Biochemist: The target is large ribosomal subunit protein bL21 from a Candidatus Kuenenbacteria bacterium: MSKIAVVRTGGKQYVVKEKDTIKAEKLNLNVGDKLDLEVLMLGEEDGSKVEVGQPVLSTKSKAKVVEQGRAKKIRVVHYKNKTRQHKVYGHRQPFTKLEIESLG

The starting binder is: GKLSEEEKRRIGAEMLAAIDELVERGESLDVFIEFAKSIGALRFFRAYRKARPKPDPRADEILARLQ

Computed backbone of the complex, before any changes:
Amino acid sequence: MSKIAVVRTGGKQYVVKEKDTIKAEKLNLNVGDKLDLEVLMLGEEDGSKVEVGQPVLSTKSKAKVVEQGRAKKIRVVHYKNKTRQHKVYGHRQPFTKLEIESLG
Amino acid sequence: GKLSEEEKRRIGAEMLAAIDELVERGESLDVFIEFAKSIGALRFFRAYRKARPKPDPRADEILARLQ
Repeated sequence: MSKIAVVRTGGKQYVVKEKDTIKAEKLNLNVGDKLDLEVLMLGEEDGSKVEVGQPVLSTKSKAKVVEQGRAKKIRVVHYKNKTRQHKVYGHRQPFTKLEIESLG
Repeated sequence: GKLSEEEKRRIGAEMLAAIDELVERGESLDVFIEFAKSIGALRFFRAYRKARPKPDPRADEILARLQ
């Protein structure tokens, strides 16, 4: 029997099962720290039981910080400079990787 | 136990109302479609829609994306 949830953190939503990892907006926590995530919907994989938040459920999902990092460098090109060598800006979005320990 | 048609209809109605509220607040419909697919919710929205003779564009959009 497996549960699936819609959780929210950092203004974004994720469909998760237990043991999933997600990359969320950076949180000021240490690796190994635990936190609660808001749960918007929770259901059994077979659809036999579904709980819907109004807008959130009273129960929380539990997660653990497994990594603090930055996304891989992305290439940013300025079209104004096409007559010169283009500049490549390294932008690396900070993230917090979370492992879902329980859904609700 | 198998869900009755009444239970399926109720779940469909509840999910639809919650999704409508969240989308009106600016949340993306896509994540809720993904969730609905993951739990096999097509039957809930079908049961809800079958019992409702009036137009329901949100329900119809969800049904189209689940099918």

Structural biologist: Every structure and binding outcome here is a prediction from a modelled interface, not a measurement.

Biochemist: Does p.Val31Tyr with p.Ile39Asn disrupt the binder's association with the target?

Structural biologist: Yes, it is predicted to, severely. Both sit in helix 2. Tyr31 keeps the target's Gln13 but trades Tyr14 for Val6 and Leu40. Polar Asn39 gives up isoleucine's packing on the target's Ile4, Gly43 and Val50, and its backbone hydrogen bond to Gly47. The binder's Glu27 also loses its salt bridge to the target's Arg8. Either substitution could be responsible.

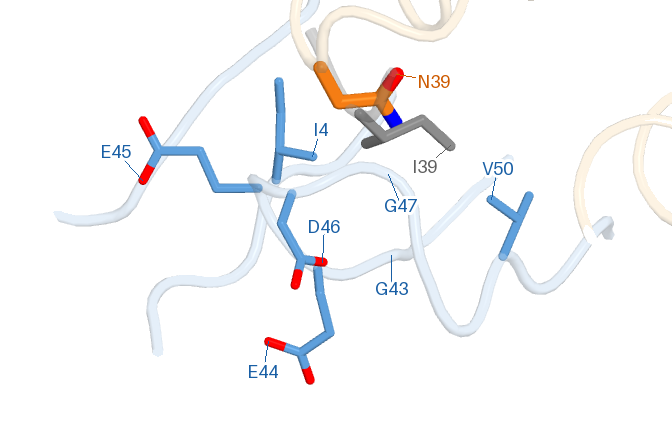
The p.Ile39Asn site near target Ile4, Gly47 and Val50, with the old side chain gray, the new one orange and target residues blue. Dashes in these pictures mark polar contacts in a single prediction; a bond that most other predictions lack is treated as absent in the text.

Biochemist: Would p.Ile19Leu with p.Phe35Glu hurt how this binder sticks?

Structural biologist: Yes, it's predicted to hurt badly, and the mutant has no reliable placement. Ile19, in helix 1, rests on the target's Met41. Phe35, in helix 2, covers its strand residues Ile4, Ala5, Val6, Met41 and Leu42. Putting a charge on that greasy patch seems the likelier culprit.

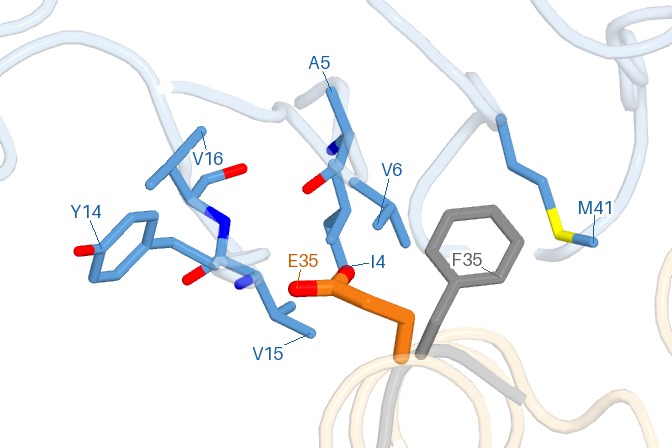
p.Phe35Glu laid onto the earlier design's pose, near target Ile4, Val6 and Met41.

Biochemist: I'm thinking about p.Val31Leu with p.Phe32Arg. Worth it?

Structural biologist: Probably not; predicted binding plunges, and the binder's position becomes uncertain. Val31 fits against the target's Gln13 and Tyr14, and Phe32 against Val6, Leu40 and Met41. Arginine's charge probably suits those nonpolar residues poorly, though leucine may contribute.

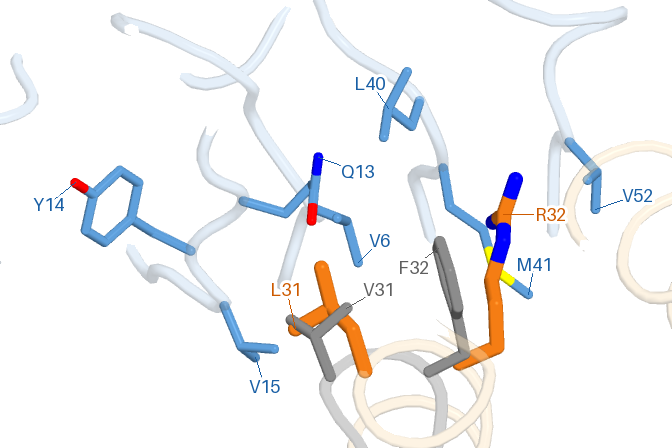
p.Val31Leu and p.Phe32Arg near target Val6, Gln13, Leu40 and Met41.

Biochemist: Does p.Val31Ile with p.Glu34Arg disrupt association?

Structural biologist: No, predicted association is about the same, so we keep the starting design. Ile31 retains the target's Gln13 but loses Tyr14. Arg34, in helix 2, lies on the target's Val15 as glutamate does, suggesting that this contact depends more on the side chain's carbon stem than its charge.

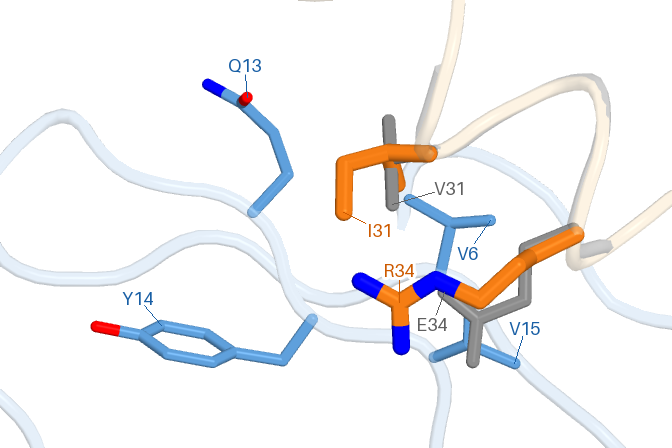
p.Val31Ile and p.Glu34Arg beside target Gln13, Tyr14 and Val15.

Biochemist: Would p.Glu14Tyr with p.Ile39Met hurt binding?

Structural biologist: Yes, a large loss is predicted, with no dependable pose. Glu14, in helix 1, only grazes the target's Val52, whereas Ile39 nestles against Ile4, Gly43 and Val50. Methionine is hydrophobic too, so isoleucine's branched shape may matter, but the bulky tyrosine could also be at fault.

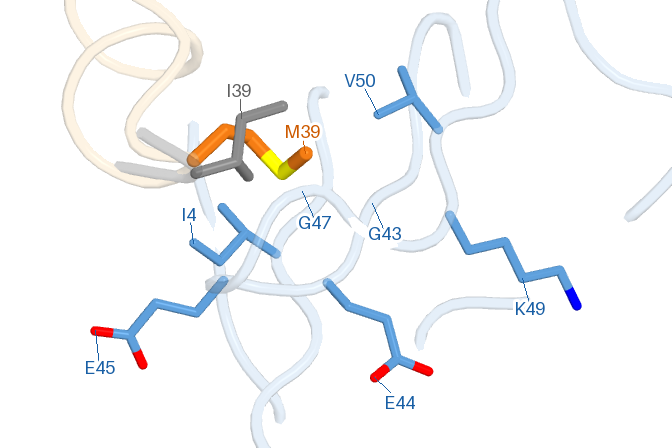
p.Ile39Met near target Ile4, Gly43 and Val50.

Biochemist: How about p.Phe44Ile with p.Lys54Glu? Worth it?

Structural biologist: Probably, yes. A gain in binding is predicted, making this the best design so far. Phe44, in helix 3, lies on the target's loop at Gly47, while Ile44 merely brushes Val50. Loop position 54 makes no lasting contact with either side chain. The binder's Leu3 and Glu14 now meet the target's Ser48 and Val52, but its Met15, Ala18 and Val31 each lose a contact. These exchanges don't clearly explain the gain.

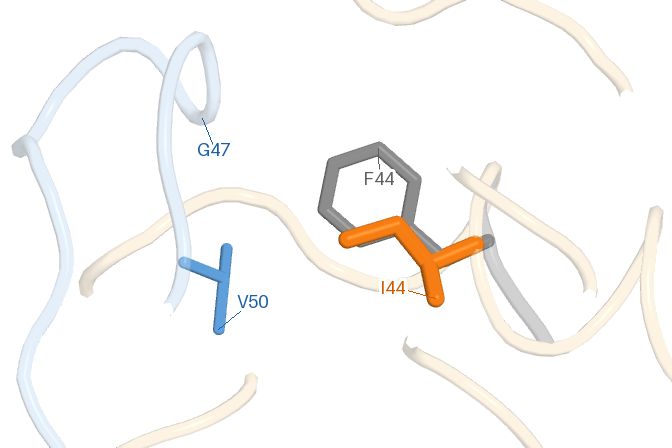
p.Phe44Ile beside target Gly47 and Val50.

Biochemist: Does adding p.Glu14Gln and p.Phe35His to that design disrupt association?

Structural biologist: Yes, heavily in the prediction, which finds no convincing pose. Glutamine is a mild replacement for the glutamate on the target's Val52. Histidine keeps a ring at 35, but a smaller, more polar one, which I suspect covers the target's Ile4, Val6 and Met41 poorly.

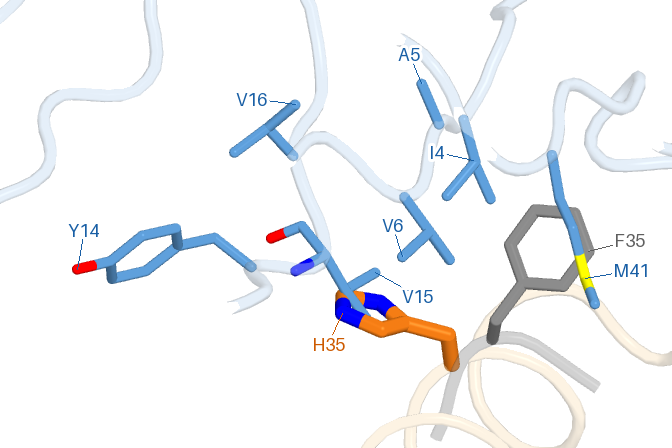
p.Phe35His overlaid on the earlier design's pose, near target Ile4, Val6 and Met41.

Biochemist: Would p.Ile11Leu with p.Glu34Arg hurt?

Structural biologist: Yes, it's predicted to hurt. Leu11, in helix 1, meets the target's Val50 just as isoleucine does. Arg34 now only skims the target's Val15, although the binder's Arg43 gains a hydrogen bond to the target's Asp46 backbone. Arg34 is tolerated in the earlier mutant, so leucine's shape may be the problem, but the background differs too.

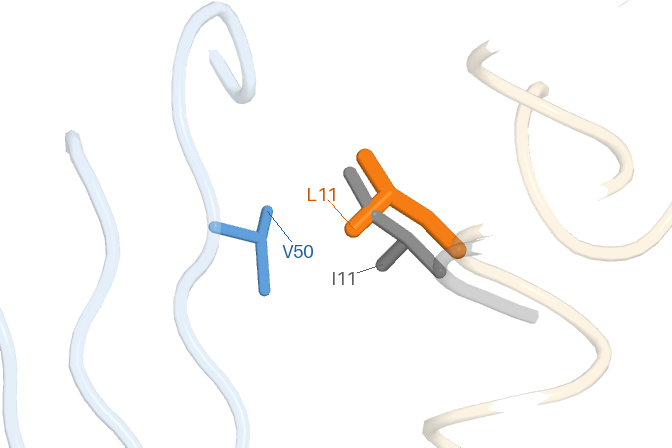
p.Ile11Leu next to target Val50.

Biochemist: I'm considering p.Phe32Leu with p.Ile44Phe. Worth it?

Structural biologist: Probably, yes; predicted binding improves, and this becomes the best design so far, still carrying Glu54. Phe32 has been down to touching just the target's Met41, whereas Leu32 reaches Val6 too, perhaps fitting that nonpolar surface more easily. The restored Phe44 returns to the target's Gly47. Along helix 1, Met15, Ala18 and Leu22 pick up the target's Val50, Val52 and Pro55, while Leu3, Glu14 and Ile39 each shed a contact. Neither substitution can take sole credit.

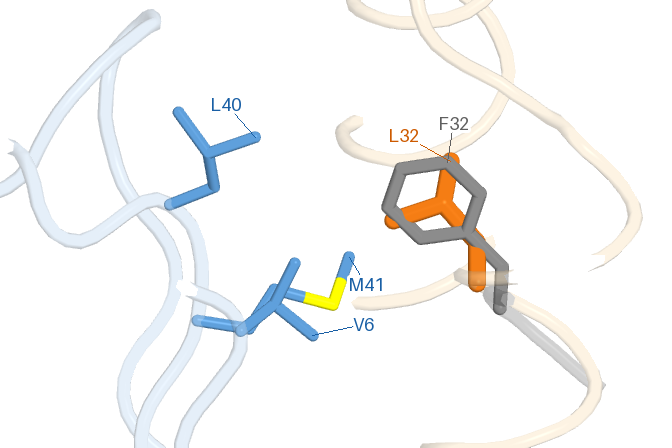
p.Phe32Leu near target Val6, Leu40 and Met41.

Biochemist: Does p.Ser28Lys with p.Ile39Ser disrupt association?

Structural biologist: Yes, predicted association collapses, leaving no trustworthy pose. Ser28, in the loop before helix 2, bonds to the target's Gln13 through the backbone, which lysine could in principle preserve. Small, polar serine at 39 is unlikely to replace isoleucine's packing on the target's Ile4 and Val50, so I suspect it more.

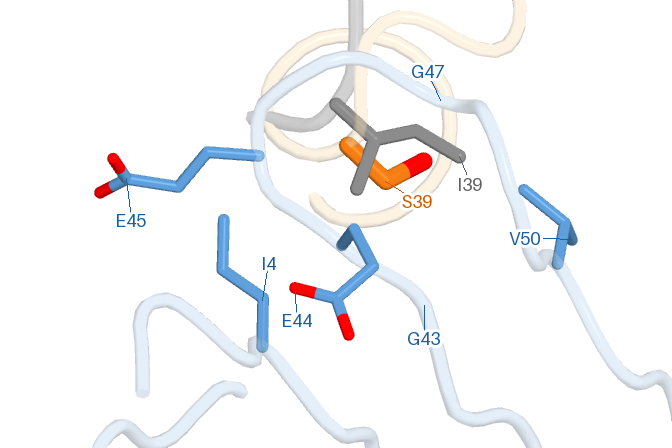
p.Ile39Ser near target Ile4, Gly47 and Val50.

Biochemist: Would p.Glu14Lys with p.Glu21Lys hurt?

Structural biologist: No, it's predicted to help, actually, and both go into the best design so far. In helix 1, Glu14 hardly reaches the target's Val52, but Lys14 lies against it and hydrogen-bonds to the Val50 backbone. Lysine offers a long carbon stem and a donor tip, which plausibly suits this loop. Lys21 loses glutamate's faint touch on the target's Pro55, and the binder's Ile39 leaves Val50. The contacts point to Lys14, though the overall charge shift may matter too.

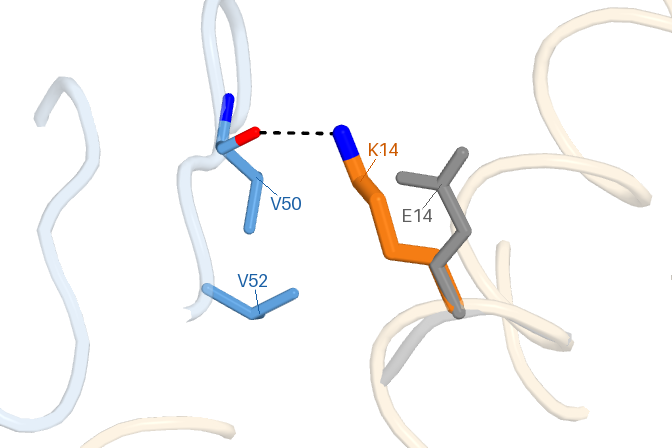
p.Glu14Lys beside target Val50 and Val52.

Biochemist: What about p.Ser28Asn with p.Arg43Tyr? Worth it?

Structural biologist: Probably not; binding is predicted to fall. Asn28 preserves the backbone hydrogen bond with the target's Gln13. In helix 3, Arg43 bonds to the backbone of the target's Asp46, while Tyr43 finds no stable partner. That acidic loop probably prefers a flexible, positive donor.

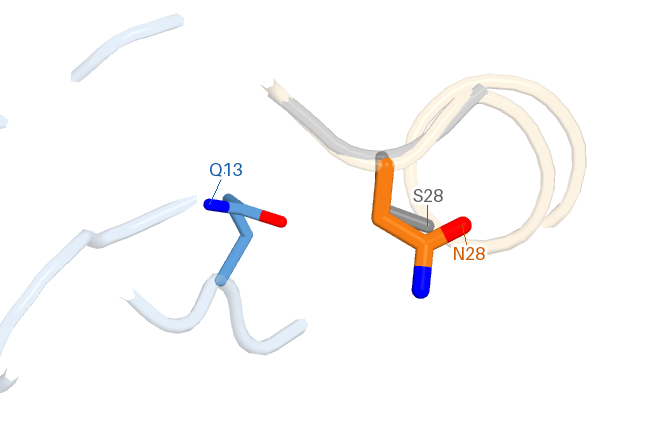
p.Ser28Asn next to target Gln13.

Biochemist: Does p.Leu22Lys with p.Phe35Trp disrupt association?

Structural biologist: Yes, the predicted disruption is severe, and no clear pose emerges. Leu22 sits on the target's Leu40, Met41 and Pro55, an unwelcoming place for a charge. Tryptophan is aromatic but may be too big for phenylalanine's place on the strands. Either could account for it.

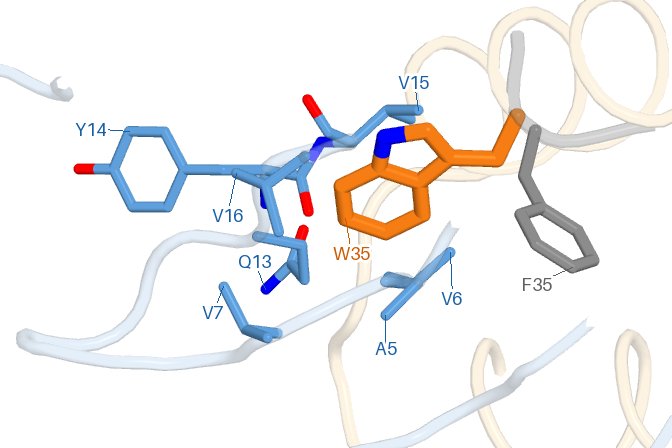
p.Phe35Trp superposed on the earlier design's pose, near target Ala5, Val6 and Val15.

Biochemist: Would p.Phe35Ser with p.Phe44Leu hurt?

Structural biologist: Yes, greatly, according to the prediction, which cannot place the binder with confidence. Serine would leave the target's patch around Ile4, Val6 and Met41 largely uncovered. Leucine removes the ring over its Gly47, but an earlier design does well with isoleucine there, so Ser35 is the stronger suspect.

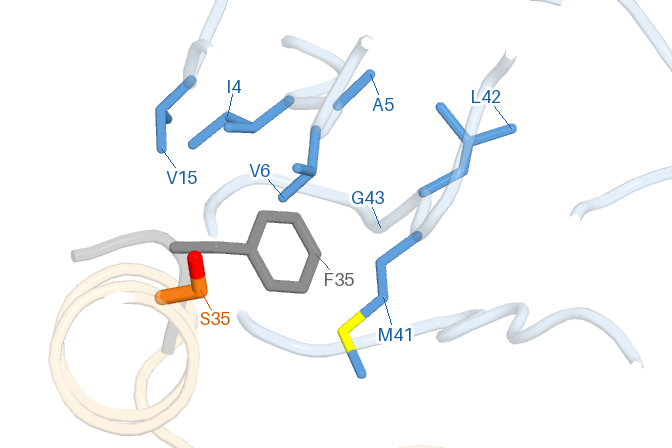
p.Phe35Ser laid onto the earlier design's pose, near target Ile4, Val6 and Met41.

Biochemist: I'm thinking about p.Val31Pro with p.Arg43Lys. Worth it?

Structural biologist: Probably not; predicted binding drops steeply. Lys43 keeps the bond to the target's Asp46 backbone. Pro31 holds the target's Gln13 but loses Tyr14, and, lacking an amide hydrogen, may distort helix 2 and the preceding loop. Consistent with that, the binder's Ser28 loses its bond to Gln13 and Glu27 leaves the target's Leu40. Lys14 loses its hydrogen bond too, and extra packing by Ile39 doesn't compensate.

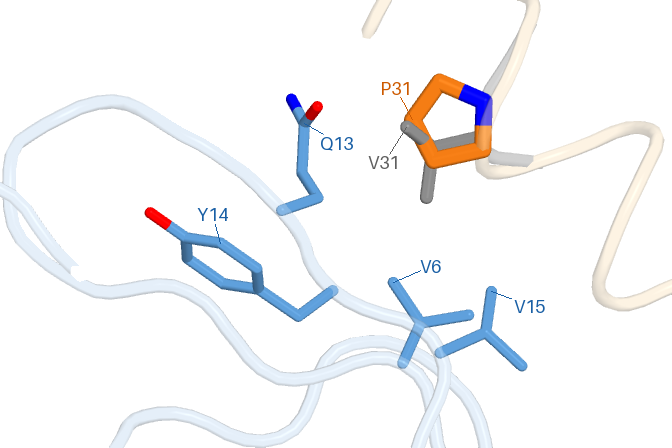
p.Val31Pro beside target Gln13 and Tyr14.

Biochemist: Does p.Leu22Asp with p.Phe44Tyr disrupt association?

Structural biologist: Yes, association is predicted to weaken. Short, charged Asp22 scarcely reaches the target's Leu40, Met41 and Pro55. Tyr44 stays on the target's Gly47 and adds a hydrogen bond to its backbone, so the lost hydrophobic packing at 22 is the likelier cause.

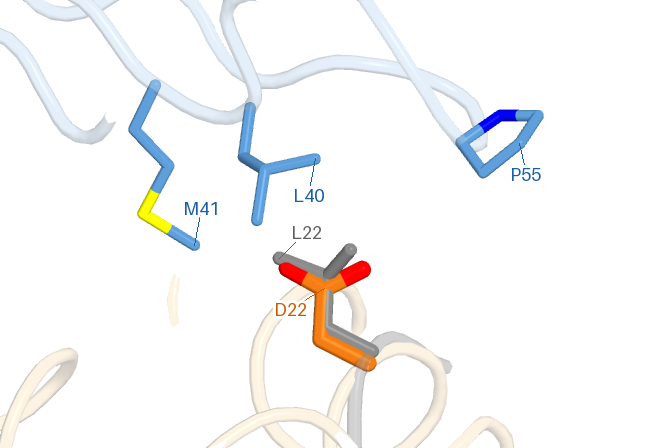
p.Leu22Asp near target Leu40, Met41 and Pro55.

Biochemist: Would p.Glu27Gln with p.Ile39Asn hurt?

Structural biologist: Yes, it's predicted to hurt a great deal, and the pose is unresolved. From its loop, Glu27 forms a salt bridge with the target's Arg8, hydrogen-bonds to Gln13 and touches Leu40. Neutral glutamine cannot make that salt bridge. Asn39, however, already appears in another poor mutant, so the blame may be shared.

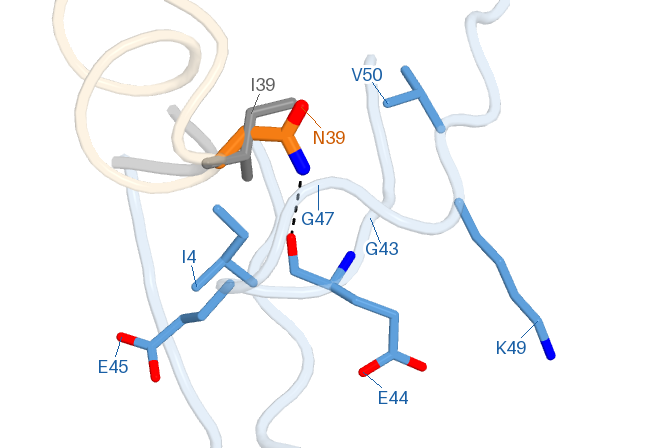
p.Ile39Asn near target Ile4, Gly43 and Gly47.

Biochemist: How about p.Met15Arg with p.Glu27Asp? Worth it?

Structural biologist: Probably not; predicted binding falls sharply, and the binder shifts. In helix 1, Arg15 swaps methionine's packing on the target's Val50 for a hydrogen bond to the Gly47 backbone, while the binder's Ile11 and Lys14 lose their holds on that loop. Asp27 keeps its charge but has no consistent contact. It may be too short to reach the target's Arg8, or the shift may carry it away.

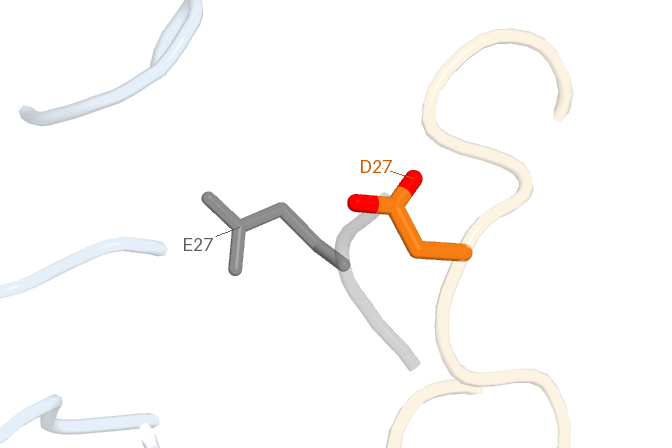
The p.Glu27Asp site, with the old binder laid onto the new pose and no target residue close enough to draw.

Biochemist: Which design comes out best overall?

Structural biologist: The one carrying p.Glu14Lys, p.Glu21Lys, p.Phe32Leu and p.Lys54Glu, with Phe44 restored. Its interface is confidently modelled, and its predicted binding is far better than the starting design's: GKLSEEEKRRIGAKMLAAIDKLVERGESLDVLIEFAKSIGALRFFRAYRKARPEPDPRADEILARLQ

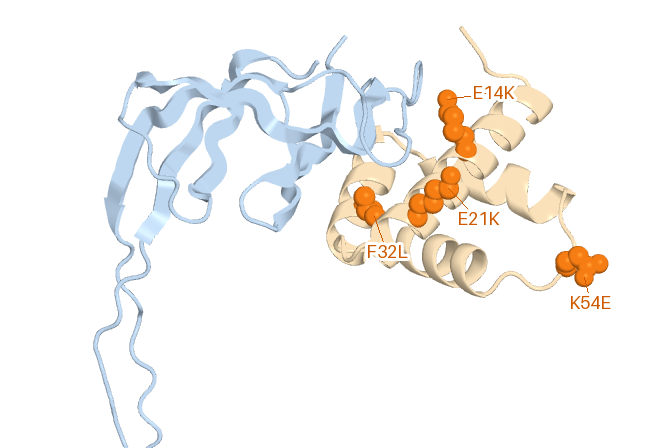
The whole final complex, with the target pale blue, the binder pale orange and side chains that differ from the start as orange spheres.

Biochemist: So what does this target want from a binder?

Structural biologist: The predictions favor a hydrophobic center on the target's strands, with phenylalanine at binder position 35 over Ile4, Ala5, Val6, Met41 and Leu42. Around it they favor isoleucine at 39, leucine at 22 and 32, and a small branched residue at 31. The binder's Ile11, Met15, Ala18 and Ile19 extend that nonpolar face onto the target's Val50, Val52 and Met41.

At the edges, they favor glutamate at 27 for the target's Arg8 and Gln13, lysine at 14 for its Val50 backbone, and a positive donor at 43 for its Asp46 backbone. Position 44 seems more tolerant, and Lys21 and Glu54 have no steady contact.

They argue against replacing Phe35 or Ile39, even with other large nonpolar residues, and against charges at 15, 22 or 32, proline at 31, and shortening or neutralizing Glu27. Since the substitutions come in pairs, each single-position preference remains an inference.